# Mutating a minibinder against a Tissierella protein

The target is a 4Fe-4S Mo/W bis-MGD-type domain-containing protein from Tissierella.

Target sequence: MQCQICPMKCELNIEENKEDNSYKVSGNRCPQGQKYALKEMTEPSRVVFSRVLLDSGPMSRLHVKTDDIVPSYLKDKFIEIIENTRVKAPVSKGAIIIEDIMNTGINVISTRKVNKI

Starting binder: DYPGYTRVERDRLKNGNIIEIWLRKLKDGTFLAIFVLRDKNGNILREERVKEPFKSIDDVVNENFDRLPDEPISFYMPVQ

Modelled complex:
């Protein structure tokens, strides 16, 4: 994990102690780097839900979500890509609509089954 | 404010309106939801207090999308 607090951009190392659910941070050159790393480890995990454009379906948009946690700095870019993506019906529930979005290892999957019309 | 509910999403839409999702997690793991649409000044344009609980966050979001078919919206939702 790279610290974003100052221009030095320290490479942080985070070790989890599962016995007491604590984290040990090293590699920081200032106290703010440790605080930054701990905040990132405790921030709520969130998923993007959006809609892609849908051709030949009963509606013009298809509900989708990411299949993994999306860090907040990528949220707006993911939404932009999703909203400009077009797919054709039919689509199965759980089908991958966008594979490996932005080379993150995260997929965008359909949350609905839609039939072709 | 909605007593017992947590605001899990608040975002500004492209048209300047604000969408909010408030959740209350019940003991059985289901969710009560309130969907709030506000104008740019914070005035409530629409408030929908859903009486029946949802089994999952996916169901909450799908219901909100179905209630706002023409809104250019996306949600950034907690997983737990």
């Amino acid at each position: 994990m790279q610290c974003q607090i100052c221009p030095m951009k320290c490479e942080l190392n985070i070790e989890e102690n599962k016995e007491d659910n604590s984290y040990k941070v090293s590699g920081n050159r200032c106290p703010q780097g440790q605080k930054y790393a701990l905040k990132e480890m405790t921030e709520p995990s969130r998923v993007v839900f959006s809609r892609v454009l849908l051709d030949s379906g009963p509606m013009s948009r298809l509900h989708v979500k990411t299949d993994d946690i999306v860090p907040s700095y990528l949220k707006d870019k993911f939404i932009e890509i999703i909203e400009n993506t077009r797919v054709k019906a039919p689509v199965s529930k759980g089908a991958i609509i966008i594979e490996d979005i932005m080379n993150t290892g995260i997929n965008v999957i359909s949350t609905r089954k839609v039939n072709k019309i | 404010d909605y007593p017992g509910y947590t605001r899990v999403e608040r975002d500004r839409l492209k048209n300047g309106n604000i969408i909010e999702i408030w959740l209350r997690k019940l003991k059985d793991g289901t969710f009560l939801a309130i969907f709030v649409l506000r104008d740019k000044n914070g005035n409530i344009l629409r408030e929908e207090r859903v009486k029946e609980p949802f089994k999952s966050i996916d169901d909450v979001v799908n219901e909100n999308f179905d209630r706002l078919p023409d809104e250019p919206i996306s949600f950034y939702m907690p997983v737990q």

All structures and binding effects here are predicted by computation, not measured.

## Design 1: K14F, V61D, N62H

Problem: What happens when the starting binder, our parent sequence, takes the loop mutation K14F and the helix mutations V61D and N62H?

Solution: Predicted affinity decreases sharply, and no reliable pose emerges. In the parent, K14 forms a salt bridge with target E83, V61 packs against target F49, and N62 hydrogen-bonds to target H63 and T111. Removing a paired charge or placing aspartate against an aromatic ring could each be costly.

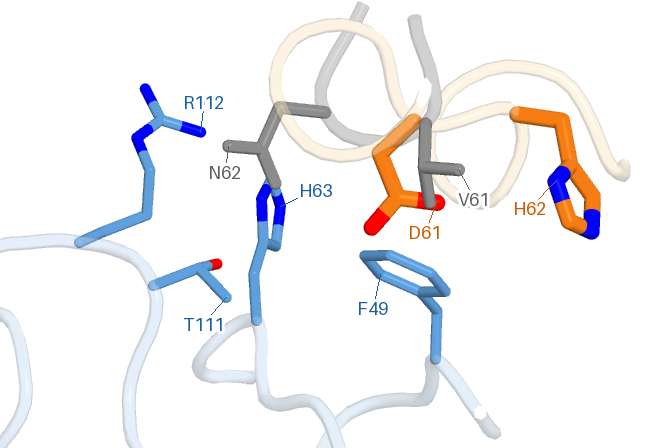
N62H and V61D overlaid on the parent's pose near target F49, H63, T111 and R112, with old side chains gray, new ones orange and target residues blue. In every panel, a dashed line is a polar contact in that particular model; some don't hold up in repeat predictions, and the text doesn't count them.

## Design 2: D66T, E71Q

Problem: How does removing two negative charges, through D66T and E71Q, affect binding?

Solution: The result is a large predicted loss, with no trustworthy pose. Threonine cannot reproduce D66's salt bridge with target R112. E71 bonds to target R51 through its backbone, which glutamine shares, so D66T is the likelier cause.

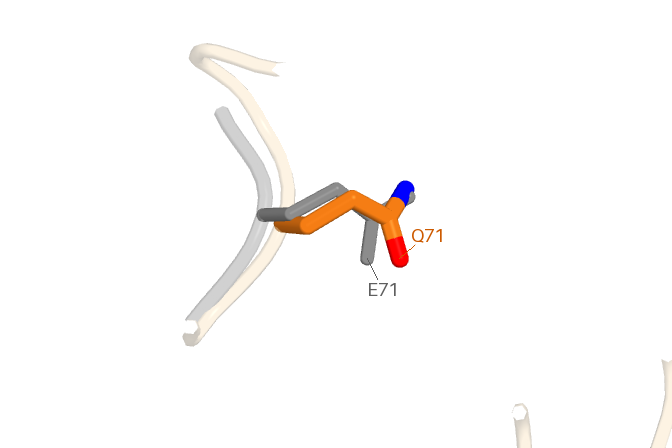
Close-up of E71Q.

## Design 3: N62E, F65L

Problem: What do N62E and F65L do together in the helix?

Solution: The binder is predicted to bind far more weakly, and its placement is uncertain. F65 normally rests against target F49, S50, R51 and H63, a surface leucine may cover poorly. Glutamate is longer than N62 and lacks its hydrogen-bond donor.

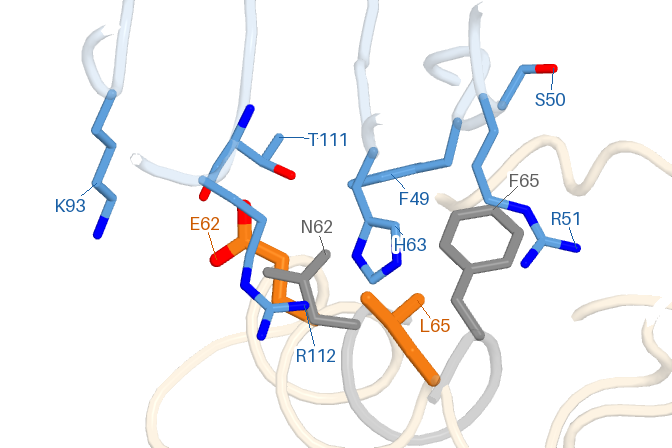
F65L and N62E overlaid on the parent's pose, near target F49, R51, H63 and T111.

## Design 4: I57M, P72D

Problem: How does the binder respond to I57M in the helix and P72D in a loop?

Solution: Predicted affinity increases. M57 packs against target F49, as isoleucine did. Where P72 had no lasting contact, D72 forms a salt bridge with target R61, and binder D70 gains one too. These pairings may outweigh D72's closeness to the like-charged target E83. Both mutations enter the parent sequence.

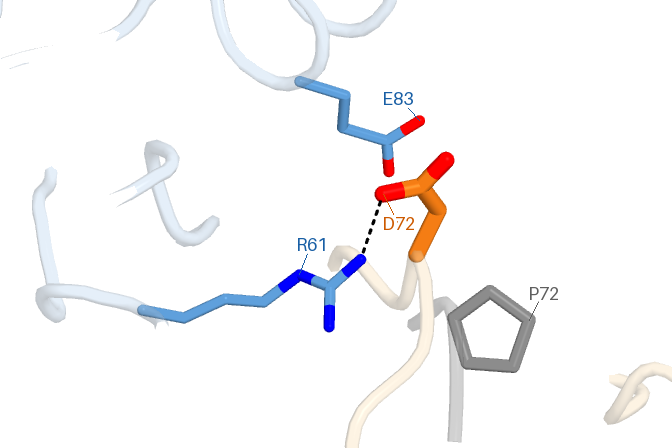
P72D with target R61 and E83.

## Design 5: F31Y, L68F

Problem: What follows from F31Y in a strand and L68F in a loop?

Solution: They bring a predicted gain and are carried forward. Position 31 stays off the interface, and F68, replacing a leucine without steady contact, only grazes target R51. Binder D66 gains a hydrogen bond to target H63 and P78 meets target R46, but other contacts disappear, leaving the cause unclear.

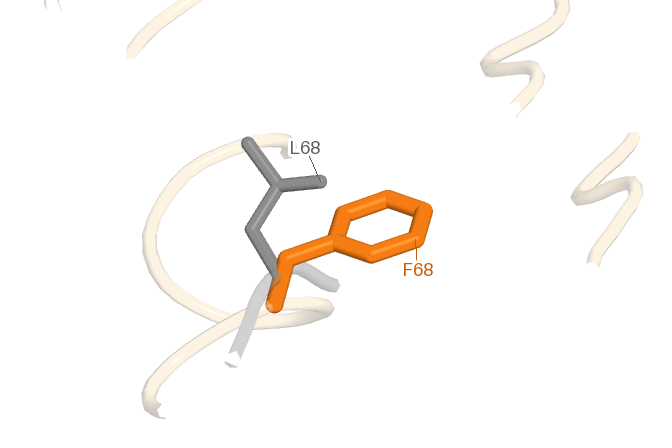
Close-up of L68F.

## Design 6: D1S, D11S, V61A

Problem: What is the effect of combining D1S, D11S and V61A?

Solution: This design is predicted to bind more weakly. Neither serine holds the target, nor did the aspartates, and A61 still packs against target F49. Binder D66 loses its hydrogen bond to target H63, but the contacts offer no firm explanation.

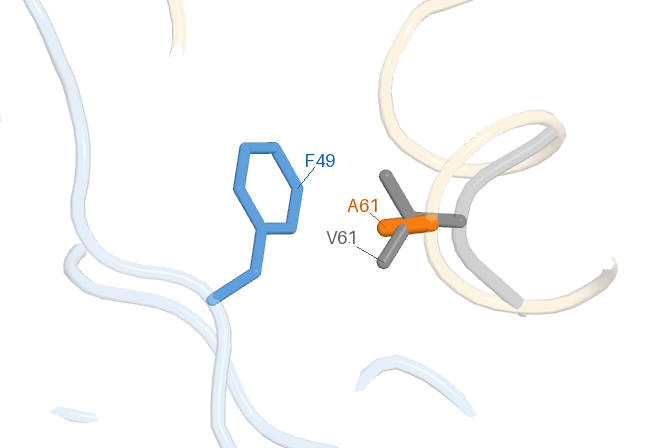
V61A beside target F49.

## Design 7: D58R, D66E, P78Q

Problem: How do D58R and D66E in the helix, with P78Q in a strand, change the prediction?

Solution: A large predicted loss follows, without a dependable pose. D58 pairs with target K65, which arginine would be expected to repel. E66 keeps the charge that suits target R112 but reaches farther, and glutamine replaces a proline resting on target R46. Any of these could contribute.

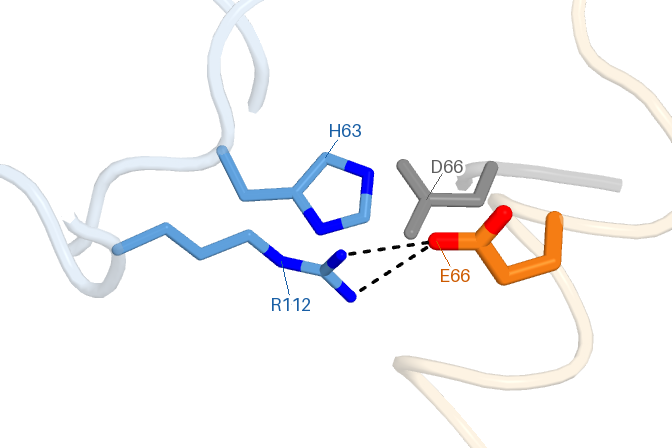
D66E with target H63 and R112.

## Design 8: L13A, N64A, Q80N

Problem: What happens when L13A, N64A and Q80N shorten three side chains?

Solution: The binder is predicted to bind more tightly, and this becomes the parent sequence. None of these positions contacts the target steadily, before or after. The effect may be indirect: binder M57 and M77 regain packing against target F49, and V8 recovers a backbone bond to target R46.

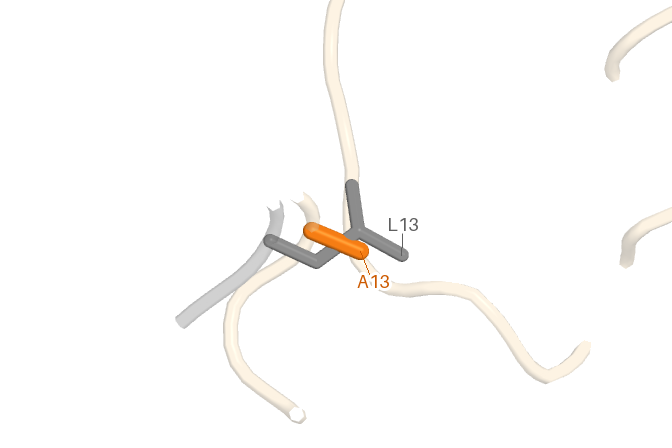
Close-up of L13A.

## Design 9: V61S, M77F

Problem: How does the binder fare with V61S in the helix and M77F in a strand?

Solution: Predicted affinity falls steeply. Both positions still touch target F49, and F77 keeps the backbone pairing with target V47, though binder M57 loses its contact with F49. A polar serine or a rigid phenylalanine may fit that nonpolar ring's surroundings less well.

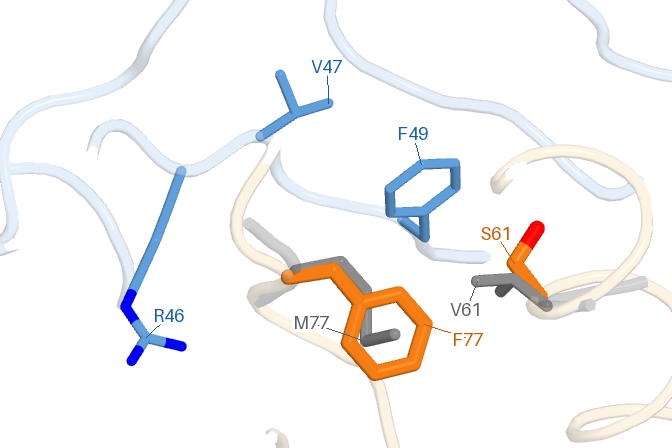
M77F and V61S with target R46, V47 and F49.

## Design 10: E9D, F54L, V61A

Problem: What does V61A do alongside E9D and F54L?

Solution: The combination gives a predicted gain and is kept. A61 maintains valine's packing against target F49, D9 gives up a faint contact with target R46, and position 54 remains off the interface. Binder P78 returns to R46. Because V61A also appears in design 6, alanine seems tolerable here, but it cannot be credited with the gain.

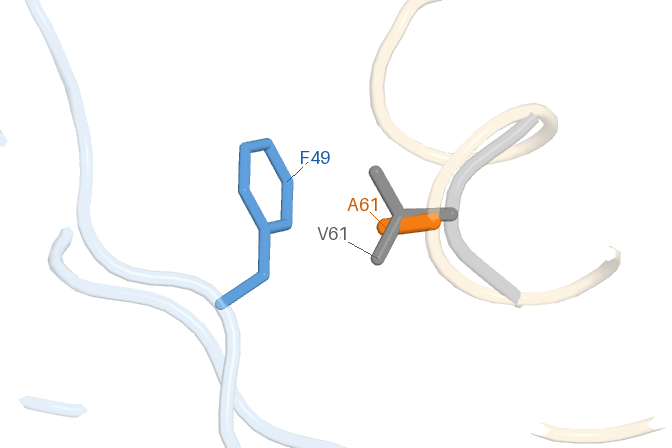
V61A next to target F49.

## Design 11: E20D, S56T

Problem: What comes of the conservative mutations E20D and S56T?

Solution: Predicted affinity is about the same, so the parent stays. Neither position has a lasting target contact with either side chain, which probably explains the tolerance.

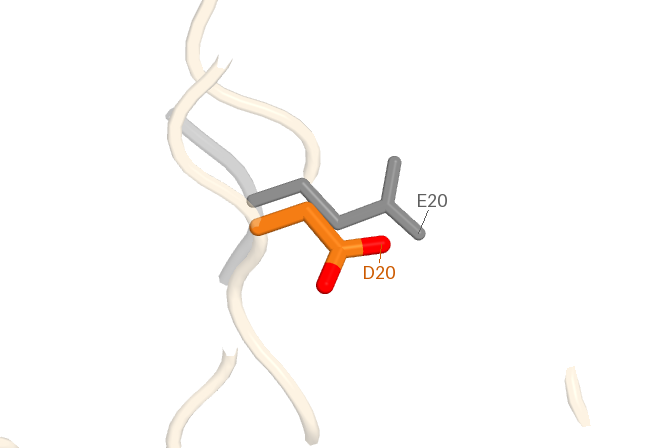
Close-up of E20D.

## Design 12: F65N, E71M

Problem: What if the helix takes F65N and a loop takes E71M?

Solution: Binding is predicted to be much weaker. N65 retains contact with target H63 but loses phenylalanine's packing against target F49, S50 and R51. M71 loses the backbone bond to R51. A small polar side chain probably leaves this broad patch underfilled.

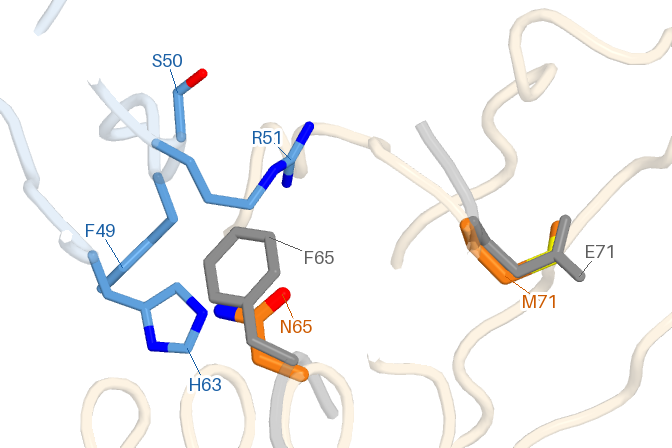
F65N and E71M with target F49, S50, R51 and H63.

## Design 13: D11S, I73A

Problem: How does D11S behave when paired with I73A?

Solution: There is essentially no predicted change, and the parent is retained. D11 only brushes target K75, and I73 target R51. Both contacts vanish, apparently at little cost.

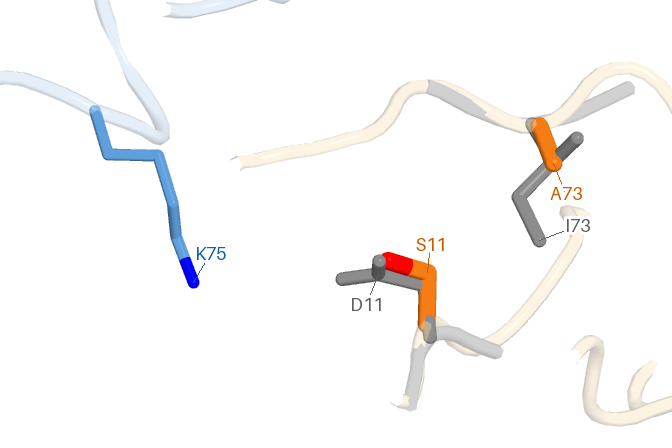
I73A and D11S with target K75.

## Design 14: F65Y, D66N

Problem: What do the neighboring helix mutations F65Y and D66N do?

Solution: Predicted affinity decreases. Tyrosine hydrogen-bonds to the backbone of target F49, but no longer packs against that residue. Neutral N66 loses the salt bridge to target R112. The new hydrogen bond apparently does not repay these losses.

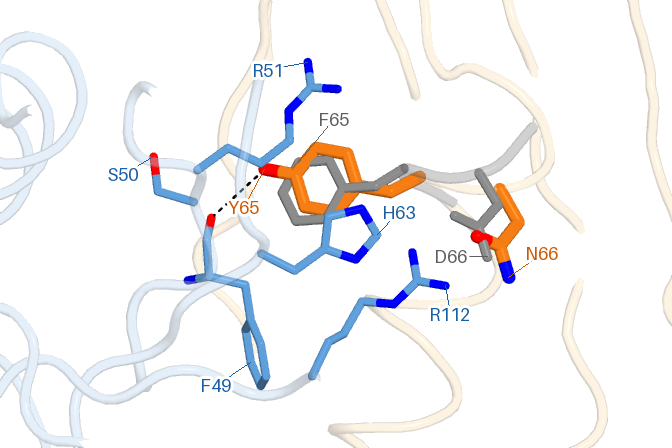
F65Y and D66N with target F49, R51, H63 and R112.

## Design 15: R38Y, R49H, S56T

Problem: What happens when R38Y and R49H, both in strands, accompany S56T?

Solution: Predicted binding holds roughly level, leaving the parent in place. All three positions lack steady target contacts before and after. Binder D11 gains a salt bridge with target K75, without evident benefit.

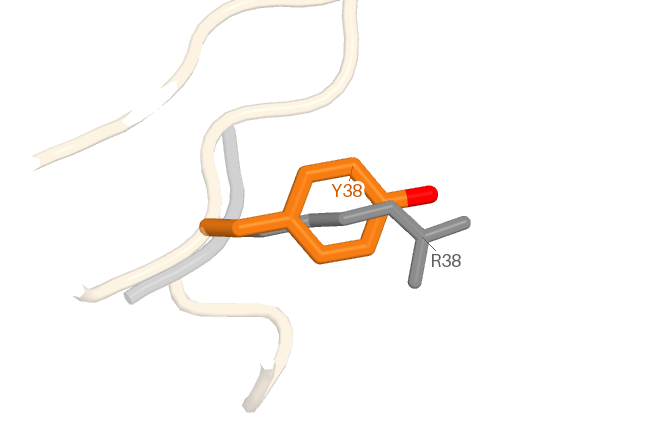
Close-up of R38Y.

## Design 16: N62D, D72G, M77I

Problem: How do N62D, D72G and M77I act together?

Solution: They cause a large predicted loss that the contacts explain poorly. D62 still hydrogen-bonds to target H63 and T111, and I77 still meets target V47 and F49. Glycine even removes D72's like-charge encounter with target E83. It may also loosen the loop, since binder E71 loses its backbone bond to target R51.

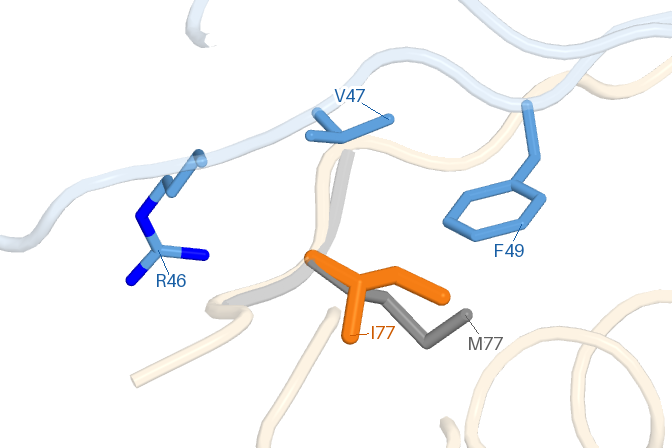
M77I with target R46, V47 and F49.

## Design 17: F65Y, F68Y

Problem: What is the effect of adding two hydroxyl groups, through F65Y and F68Y?

Solution: The design is predicted to bind far more weakly. Y65 again trades packing against target F49 for a hydrogen bond to its backbone, while position 68 has no steady contact either way. With D66 intact this time, suspicion of F65Y grows, although F68Y may contribute.

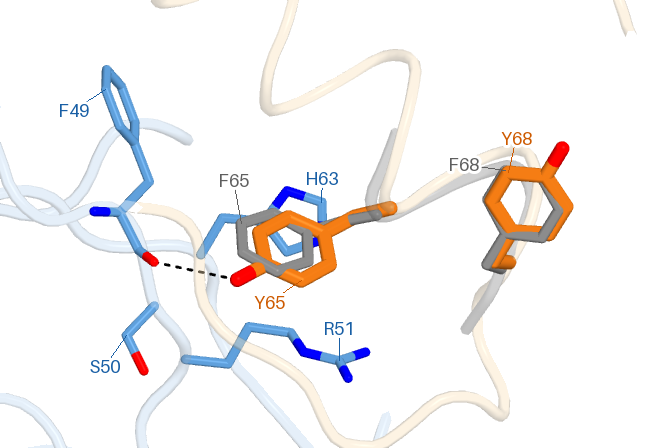
F65Y and F68Y with target F49, S50, R51 and H63.

## Design 18: F65W, F75M

Problem: What results from F65W in the helix and F75M in a strand?

Solution: The outcome is a predicted loss. W65 covers the same target residues as phenylalanine, and M75 keeps the backbone pairing with target F49. However, binder N62, D66 and P69 lose their bonds to target T111, R112 and R51, respectively. The larger ring may push its neighbors out of position.

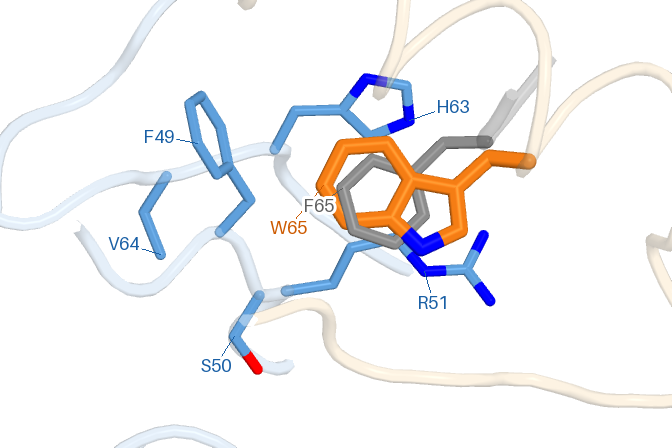
F65W with target F49, S50, R51, H63 and V64.

## What the predictions favor

Design 10 is the best overall, with a confidently modelled interface and much higher predicted affinity than the start. It carries E9D, L13A, F31Y, F54L, I57M, V61A, N64A, L68F, P72D and Q80N.

Final binder: DYPGYTRVDRDRAKNGNIIEIWLRKLKDGTYLAIFVLRDKNGNILREERVKEPLKSMDDVANEAFDRFPDEDISFYMPVN

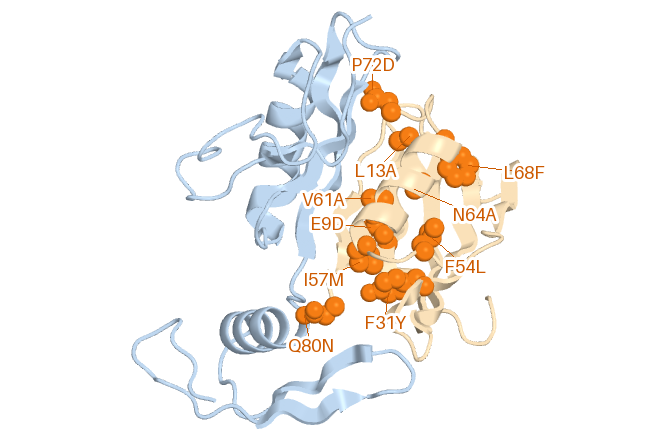
The final complex, with the target pale blue, the binder pale orange and side chains that differ from the start as orange spheres.

The predictions favor a binder that pairs a strand with the target's edge, through backbone bonds from binder F75, M77 and V79 to target F49, V47 and S45. Beside this pairing, binder Y76 packs against target R46, V47, V48, V70, S72 and K75, and binder S74 hydrogen-bonds to target S50 and E83. Neither is mutated here, so their importance is inferred from contacts.

Around target F49, the favored binder side chains are nonpolar: alanine or valine at 61, methionine at 77 and phenylalanine at 65. Every design replacing F65, whether with a smaller, larger or more polar residue, is predicted to bind more weakly.

The favored polar contacts are binder N62 with target H63 and T111, binder D58 with target K65, binder D66 with target R112, and binder K14 with target E83. D72 arrives with a predicted gain, but its salt bridge to target R61 is absent from the final model.

Because mutations come in groups, individual effects remain inferences. Still, the predictions argue against polar residues at binder position 61, replacing N62, F65 or M77, and disturbing those salt bridges, while leaving more freedom at peripheral binder positions such as 20, 38, 49 and 56.